# Mutations in a nanobody designed against an Acinetobacter DUF4376 domain-containing protein

Target sequence: MDNVFYFANVDKQALDIRQSDADLGDGYQLISSDEHDKLYTAINNQCVFFKDLTISTPRPSAYSKLENGVWVDSRTDIQKREDYLATLSPLTQRQFKLALLQNNLLDKTEAAINAISDSTKKSQINIEYNYAGSFERQSDSVLYMVNLLQLTDDQVDQMWQQAMKL

Starting nanobody: DVQLQASGGGSVQAGGSLRLSCVASQNIDDFFIMGWYRQVPGSQRERVALIFDVFEIYAGSVEGRFTISRDNAKNSIYLQMNNLKPEDSAVYYCRASNFRIYWGQGTQVTVSS

A model of the two together, with the target as the first chain:
């Protein structure tokens, strides 16, 4: 029978295995084999453990930090918005046009583009509208078109999420 | 090649005002969109204000306090920043786009409490 000893460090959220029960210092405490296996599983499920060896719920996101036993999102509202926008994948021509059609905006969009008085700018937006291989949620052409239509960010985001499924 | 030269940054106390300028090396009517972005160290650039032909867009955090404008005769856009707050401290970048995206070098704005 090998003399195997198990240690845990709450501050480092770390486990260690040794062939000696000598004090490791640096905040390590001796634990049982069963406690080690429980904590090892918990760490792999993105939980943290506490000094009494109880375990938290899984960490909800990479941005979560634990405050008074409760997970809180550490991001600002701006960071949250930017991270959300990154989840909105580019749309194909088909998806973009179907999104407009389904929301009764296809004719309105084409009319708004045709009403642009500067012929060079009208041509630029027409090229993007008719020939872009994909549309990105934060591209200049999409921003221009949605503001011509006086759509809110919330409306555009919802339409985009639905269009991604088409 | 397009050059965008941003200026007008500086240090100001909270509640103060600054006006940023961005001068383009060509006629600004050639751009589809122009505007201002800002960046604090460790974060991505965030949109502050954009100006199109017929309308302007503002980030919610600056709406009512900042005003973007253009002067075609001077090939310039401006950002009037009123009631400045410490959280407005950043490097401010001028951006213009047509078929390509162009960035200025940036100008530092520091707002002390």
């Amino acid at each position: 029978m090998d003399n195997v000893f198990y240690f845990a460090n709450v501050d480092k959220q770390a486990l260690d295995i040794r062939q000696s029960d000598a004090d490791l210092g640096d905040g390590y405490q001796l634990i049982s084999s069963d406690e080690h296996d429980k904590l090892y599983t918990a760490i792999n499920n993105q939980c943290v453990f506490f000094k009494d060896l109880t375990i938290s719920t899984p960490r909800p996101s990479a941005y979560s930090k634990l405050e008074n036993g409760v997970w809180v999102d550490s991001r600002t509202d701006i960071q949250k918005r930017e991270d959300y926008l990154a989840t909105l994948s580019p749309l194909t021509q088909r998806q973009f046009k179907l999104a407009l059609l389904q929301n009764n905006l296809l004719d309105k969009t084409e009319a708004a583009i045709n009403a642009i008085s500067d012929s060079t700018k009208k041509s630029q937006i027409n090229i993007e509208y008719n020939y872009a291989g994909s549309f990105e949620r934060q591209s200049d052409s999409v921003l221009y078109m949605v503001n011509l239509l006086q759509l809110t960010d919330d409306q555009v985001d919802q339409m985009w999420q639905q269009a991604m499924k088409l | 090649d397009v050059q965008l030269q941003a200026s007008g940054g500086g240090s100001v106390q909270a509640g103060g005002s600054l006006r940023l300028s961005c001068v383009a090396s060509q006629n600004i009517d050639d751009f589809f969109i122009m505007g201002w972005y800002r960046q604090v160290p460790g974060s991505q650039r965030e949109r502050v204000a954009l100006i199109f032909d017929v309308f302007e867009i503002y980030a919610g955090s600056v709406e009512g306090r900042f005003t973007i404008s253009r002067d075609n005769a001077k090939n310039s856009i401006y950002l009037q920043m009123n009631n400045l707050k410490p959280e407005d401290s950043a490097v401010y970048y001028c951006r213009a786009s047509n078929f390509r995206i162009y960035w200025g070098q940036g100008t530092q704005v520091t707002v002390s409490s």

The site was mostly helical. Binder Phe32 (CDR1) lay against target Lys121, Ile125, Asp140 and Tyr144, while Phe52 and Phe55 (CDR2) covered target Leu143, Tyr144, Asn147 and Leu148. Binder Asp53 and Arg95 formed salt bridges with target Lys121 and Asp140, respectively.

All structures and binding effects here were computed, not measured. Numbering is sequential along each chain. Each variant was compared with its parent, the best design up to that point.

## F52Y/F55I

With F52Y/F55I, predicted binding went down. The original CDR2 rings had rested on target Leu143, Tyr144, Asn147 and Leu148. The variant had no reliable pose, so the effects of adding a hydroxyl and removing a ring could not be traced.

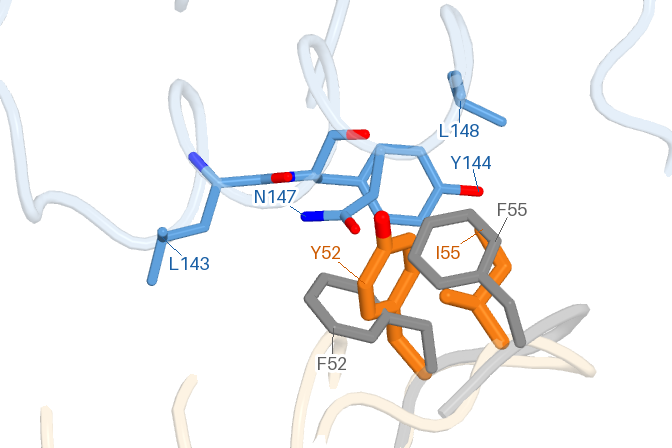
F52Y/F55I overlaid on the parent's pose near target Leu143, Tyr144, Asn147 and Leu148, with old side chains gray, new ones orange and target residues blue. Each close-up shows one of several predicted models, with close polar atoms joined by dashes; the description keeps to bonds found in a majority of the models.

## F55L/R95N

With F55L/R95N in place, the binder was predicted to underperform the parent. It could not be placed with confidence. Neutral asparagine cannot reproduce the CDR3 salt bridge from Arg95 to target Asp140, but losing the Phe55 ring may also have mattered.

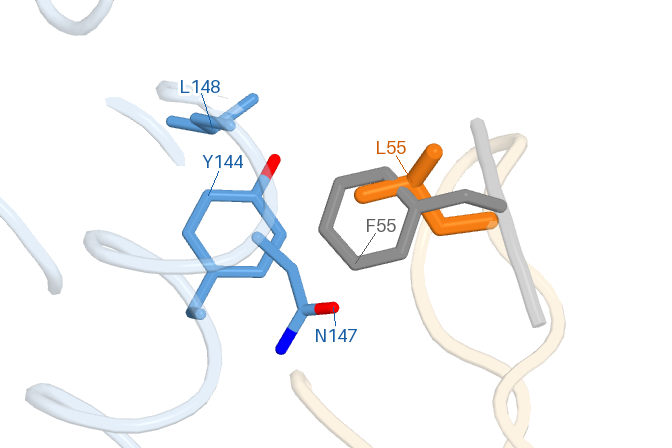
F55L overlaid on the parent's pose near target Tyr144, Asn147 and Leu148.

## I33S/S97H

When I33S/S97H was introduced, predicted binding improved greatly. In CDR1, Ser33 hydrogen-bonded to target Asp140, where isoleucine had only packed. In CDR3, His97 kept serine's hydrogen bond to Asp140 and added packing, while binder Asp53 gained a hydrogen bond to target Tyr144. Polar partners probably suited the carboxylate better than hydrocarbon did. This variant became the parent.

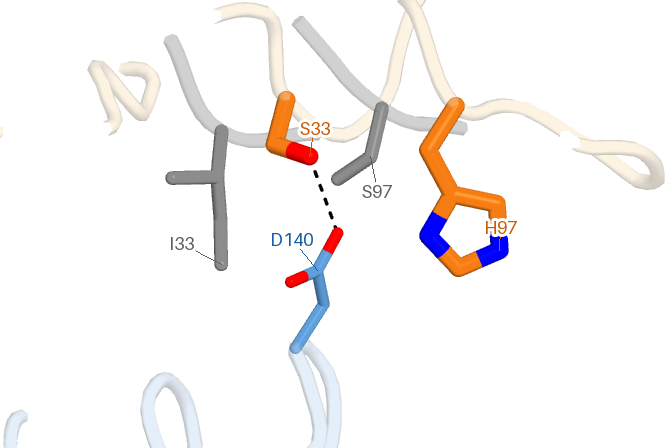
I33S/S97H beside target Asp140.

## S33L/L50F

S33L/L50F sent predicted binding sharply down, and no dependable pose emerged. Leucine lacks the hydroxyl that Ser33 offered target Asp140. Leu50 (CDR2) had only grazed target Asp140 and Leu143, and a ring there may have caused crowding.

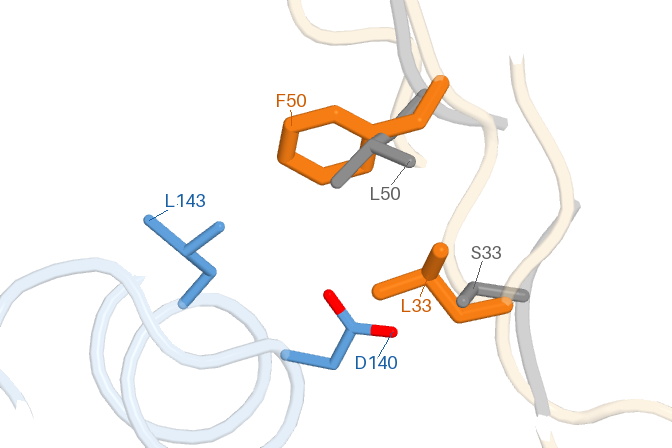
S33L/L50F overlaid on the parent's pose near target Asp140 and Leu143.

## D53N/I57F

Carrying D53N/I57F, the binder appeared in the model to fall far short of the parent, and its pose was uncertain. In CDR2, asparagine removed the charge that paired with target Lys121, while phenylalanine enlarged a side chain resting on target Leu143. Either could have been responsible.

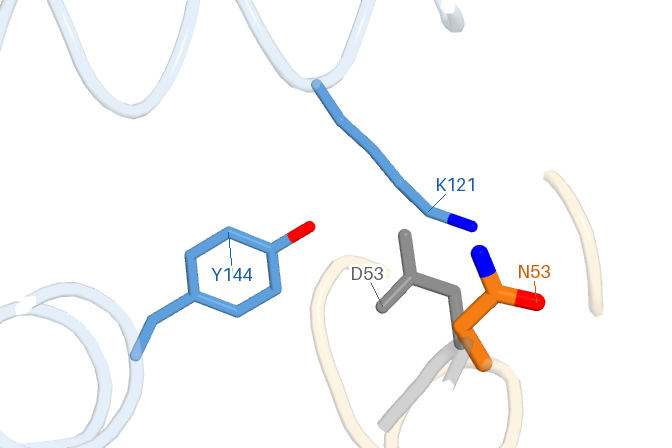
D53N overlaid on the parent's pose near target Lys121 and Tyr144.

## F52L/F55R

When F52L/F55R was introduced, predicted binding declined steeply. Leu52 kept contact with target Tyr144 but exchanged Asp140 for Leu143. Arg55 only brushed target Asn147, whereas phenylalanine had lain against both Tyr144 and Asn147. A flexible, charged chain was probably a poor substitute for that flat surface.

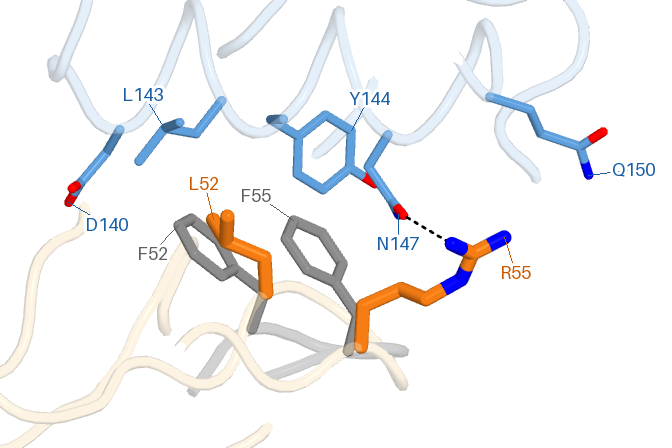
F52L/F55R near target Asp140, Leu143, Tyr144 and Asn147.

## D30S/F32L

With D30S/F32L, predicted binding went up. In CDR1, Ser30 settled against target Thr120, where aspartate had made no lasting contact. Leu32 kept target Asp140 and Tyr144 and traded Gln124 for Ile125, a suitable nonpolar partner. The backbone of binder Asp29 also gained a hydrogen bond to target Lys121, suggesting a better-seated loop. Both mutations were carried forward.

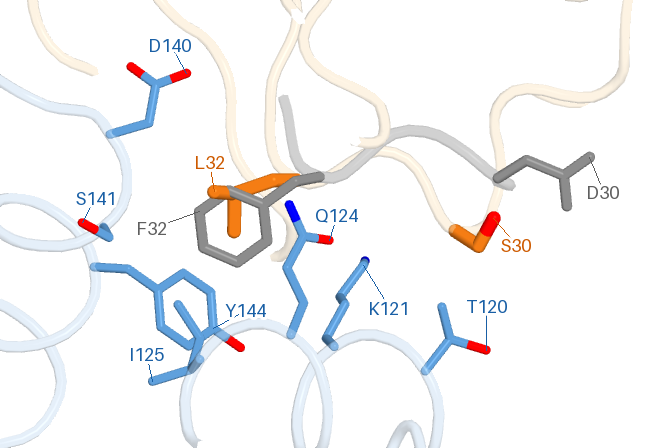
D30S/F32L near target Thr120, Gln124, Ile125, Asp140 and Tyr144.

## F31E/L32E

With F31E/L32E in place, the binder was expected to underperform the parent by a wide margin. Phe31 had only skimmed target Lys121, but Leu32 had packed against Ile125, Asp140 and Tyr144. The pose changed, leaving both glutamates in marginal contact with target Asp140. Lost hydrophobic packing and repulsion between acids were plausible causes.

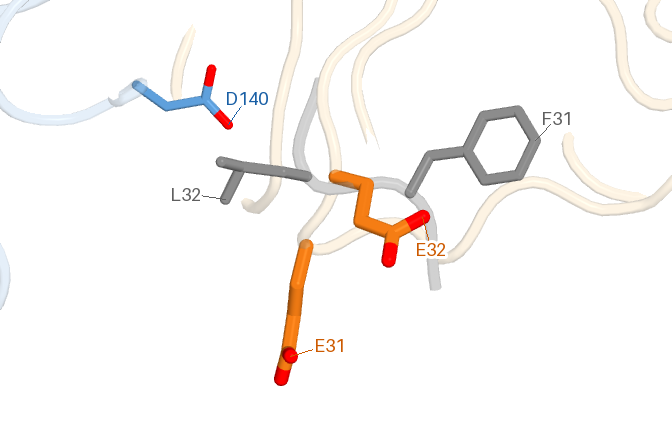
F31E/L32E near target Asp140, with the parent overlaid on the variant's pose.

## S33R/F99I

On introduction of S33R/F99I, predicted binding declined greatly. In an altered pose, Arg33 replaced serine's hydrogen bond to target Asp140 with a salt bridge, and reached Leu143 and the Gln138 backbone. Ile99 (CDR3) lost phenylalanine's contacts with target Thr120 and Gln124. Arginine's bulk or the missing ring may have outweighed the new charge pair.

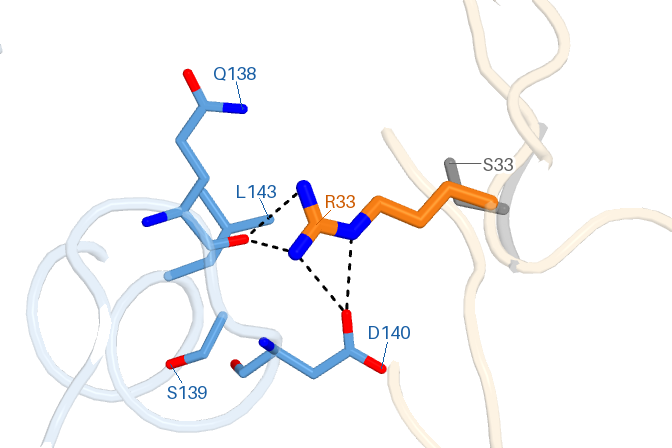
S33R near target Gln138, Asp140 and Leu143, with the parent overlaid on the variant's pose.

## S30T/F52L

With S30T/F52L, predicted binding stayed about level, and the parent was retained. Thr30 left target Thr120 and just reached Lys121, while Leu52 preserved phenylalanine's packing on target Asp140, Leu143 and Tyr144. Leucine thus seemed tolerable here, pointing to F55R as the likelier liability in F52L/F55R, although the parents differed.

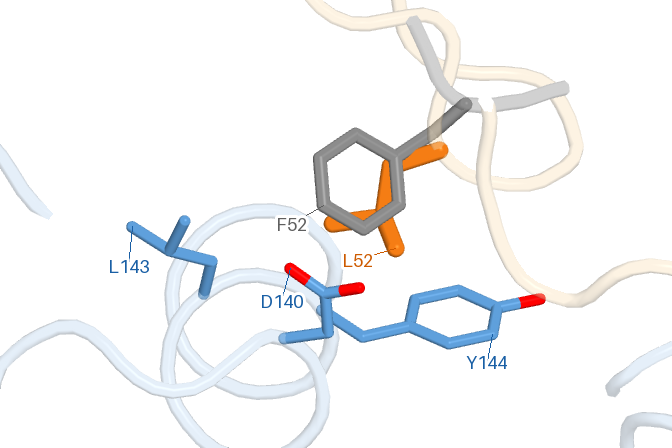
F52L near target Asp140, Leu143 and Tyr144.

## D29T/L32V

Bearing D29T/L32V, the binder was predicted to trail the parent badly. Thr29 kept the backbone hydrogen bond to target Lys121, and Val32 touched the same residues as leucine. Binder Phe55 and Phe99 lost contact with target Tyr144 and Thr120, respectively. The shorter valine may have packed less snugly, but the mutated residues' contacts did not explain so large a loss.

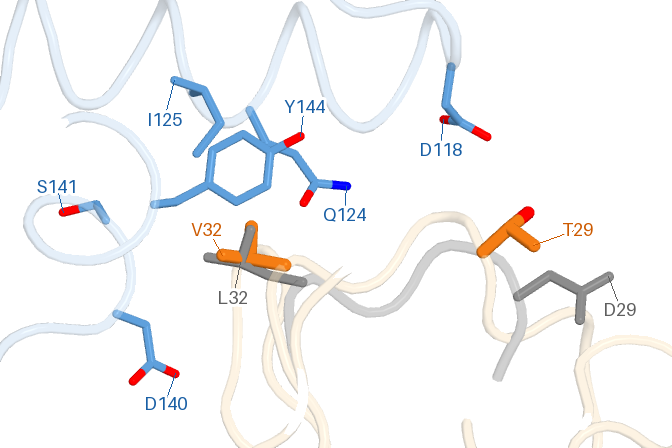
D29T/L32V near target Asp118, Ile125, Asp140 and Tyr144.

## V54H/F55S

When V54H/F55S was introduced, modelled binding fell steeply. His54 (CDR2) lost valine's faint contact with target Asn147. Ser55 scarcely reached that residue and gave up target Tyr144, probably because it was too small to cover the surface beneath the phenylalanine.

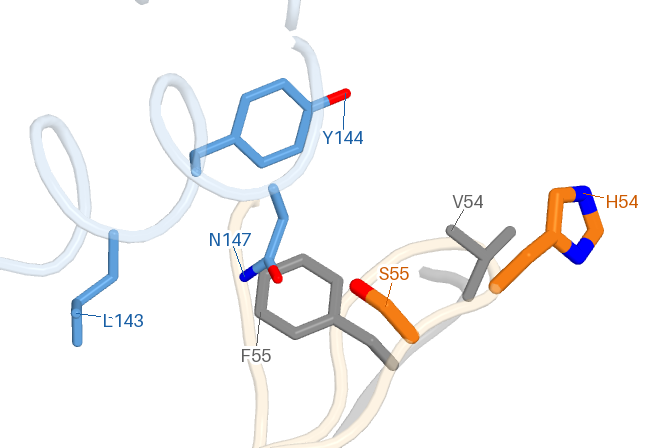
V54H/F55S near target Leu143, Tyr144 and Asn147.

## S30Y/F55L

S30Y/F55L drove predicted binding far down, leaving no trustworthy pose. Tyrosine may have been too large for serine's place against target Thr120, and leucine removed the ring that had met target Tyr144 and Asn147.

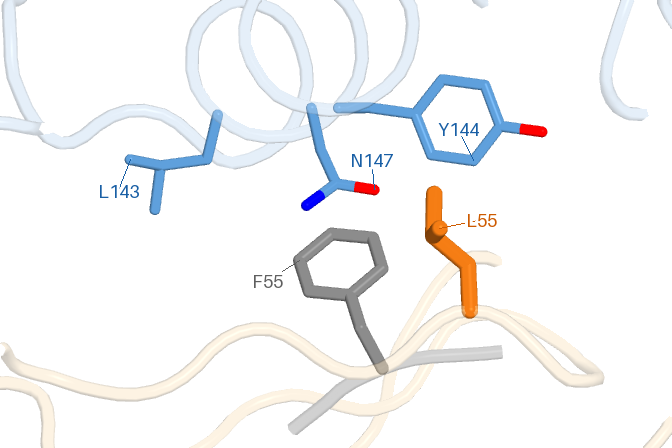
F55L near target Leu143, Tyr144 and Asn147.

## F31Y/F52Y

With F31Y/F52Y in place, the binder was predicted to perform far below the parent. Tyr31, like phenylalanine, only grazed target Lys121. Tyr52 retained its packing and added a hydrogen bond to target Asp140, while a backbone hydrogen bond to target Gln124 shifted from binder Asn98 to Phe99. These contacts did not account for the loss, although partly burying a hydroxyl can be costly.

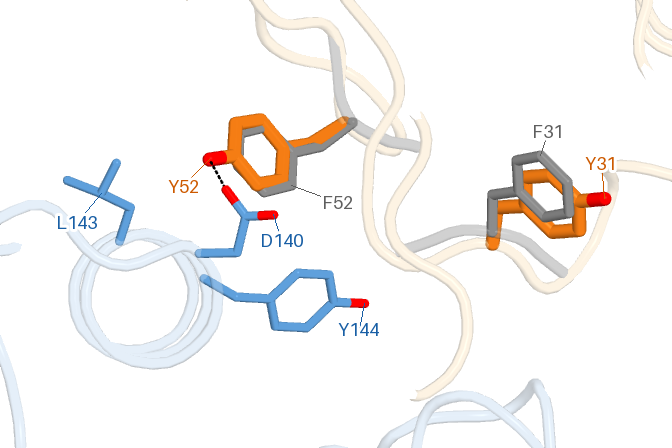
F31Y/F52Y near target Asp140, Leu143 and Tyr144.

## S30N/F55Q

When S30N/F55Q was introduced, predicted binding declined markedly. Asn30 lost serine's contact with target Thr120, and Gln55 kept target Asn147 but not Tyr144. The polar amides apparently replaced neither the small side chain's fit nor the ring's coverage.

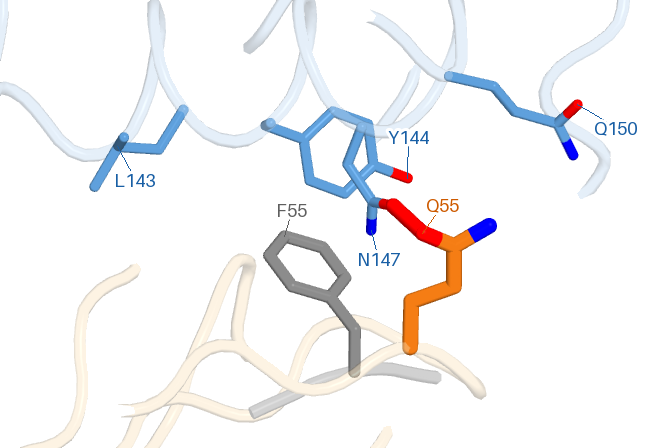
F55Q near target Leu143, Tyr144 and Asn147.

## V54S/N98F

With V54S/N98F, predicted binding went up, and both mutations were kept. Ser54, like valine, only brushed target Asn147. Phe98 (CDR3) lightly touched target Thr120 and Gln124, and the backbone hydrogen bond to Gln124 passed from binder residue 98 to Phe99. Binder Phe52 lost contact with target Tyr144. These changes offered no clear reason for the gain.

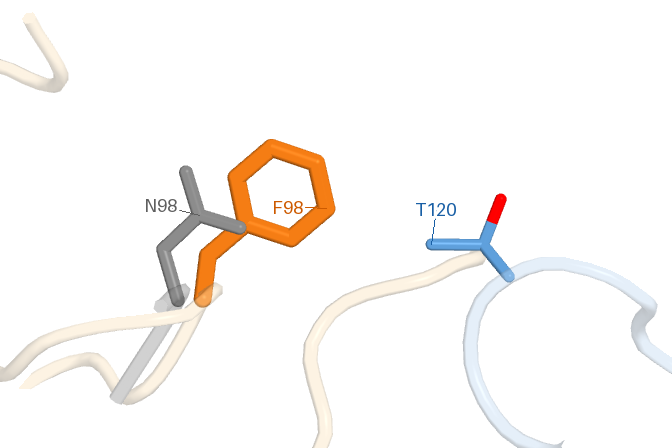
N98F beside target Thr120.

## Final design and site preferences

The best design carried D30S/F32L/I33S/V54S/S97H/N98F. It had a confidently modelled interface and was predicted to bind far better than the starting nanobody.

Final sequence: DVQLQASGGGSVQAGGSLRLSCVASQNIDSFLSMGWYRQVPGSQRERVALIFDSFEIYAGSVEGRFTISRDNAKNSIYLQMNNLKPEDSAVYYCRAHFFRIYWGQGTQVTVSS

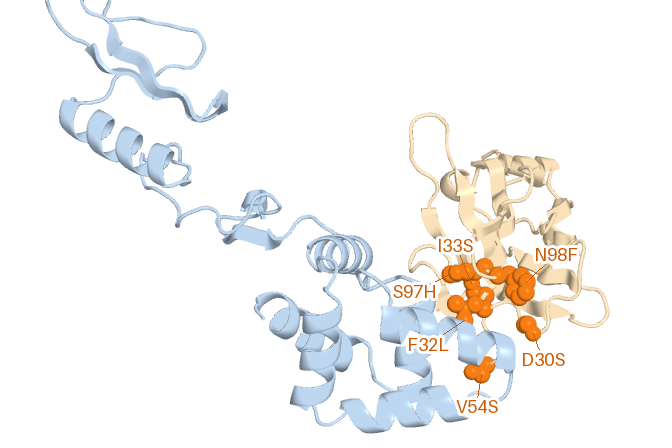
The final complex, with the target pale blue, the binder pale orange and side chains that differ from the start as orange spheres.

Because mutations were always paired, preferences at single positions remained inferences. The predictions favored surrounding target Asp140 with polar partners: binder Ser33 and His97 for hydrogen bonds, and Arg95 for a salt bridge. They also favored keeping acidic Asp53 opposite target Lys121 and Tyr144, and a small residue at binder position 30, where serine finally hydrogen-bonded to target Asp118.

Nonpolar side chains carried much of the rest: binder Leu32 against target Ile125 and Tyr144, phenylalanine or leucine at 52 against Leu143, Phe55 against Tyr144 and Asn147, and Phe99 against Thr120 and Gln124. Every variant that replaced Phe55 was predicted to bind worse. The predictions also argued against acids at binder positions 31 and 32, valine at 32, leucine or arginine at 33, and tyrosine at 52, even where a substitution added a polar contact.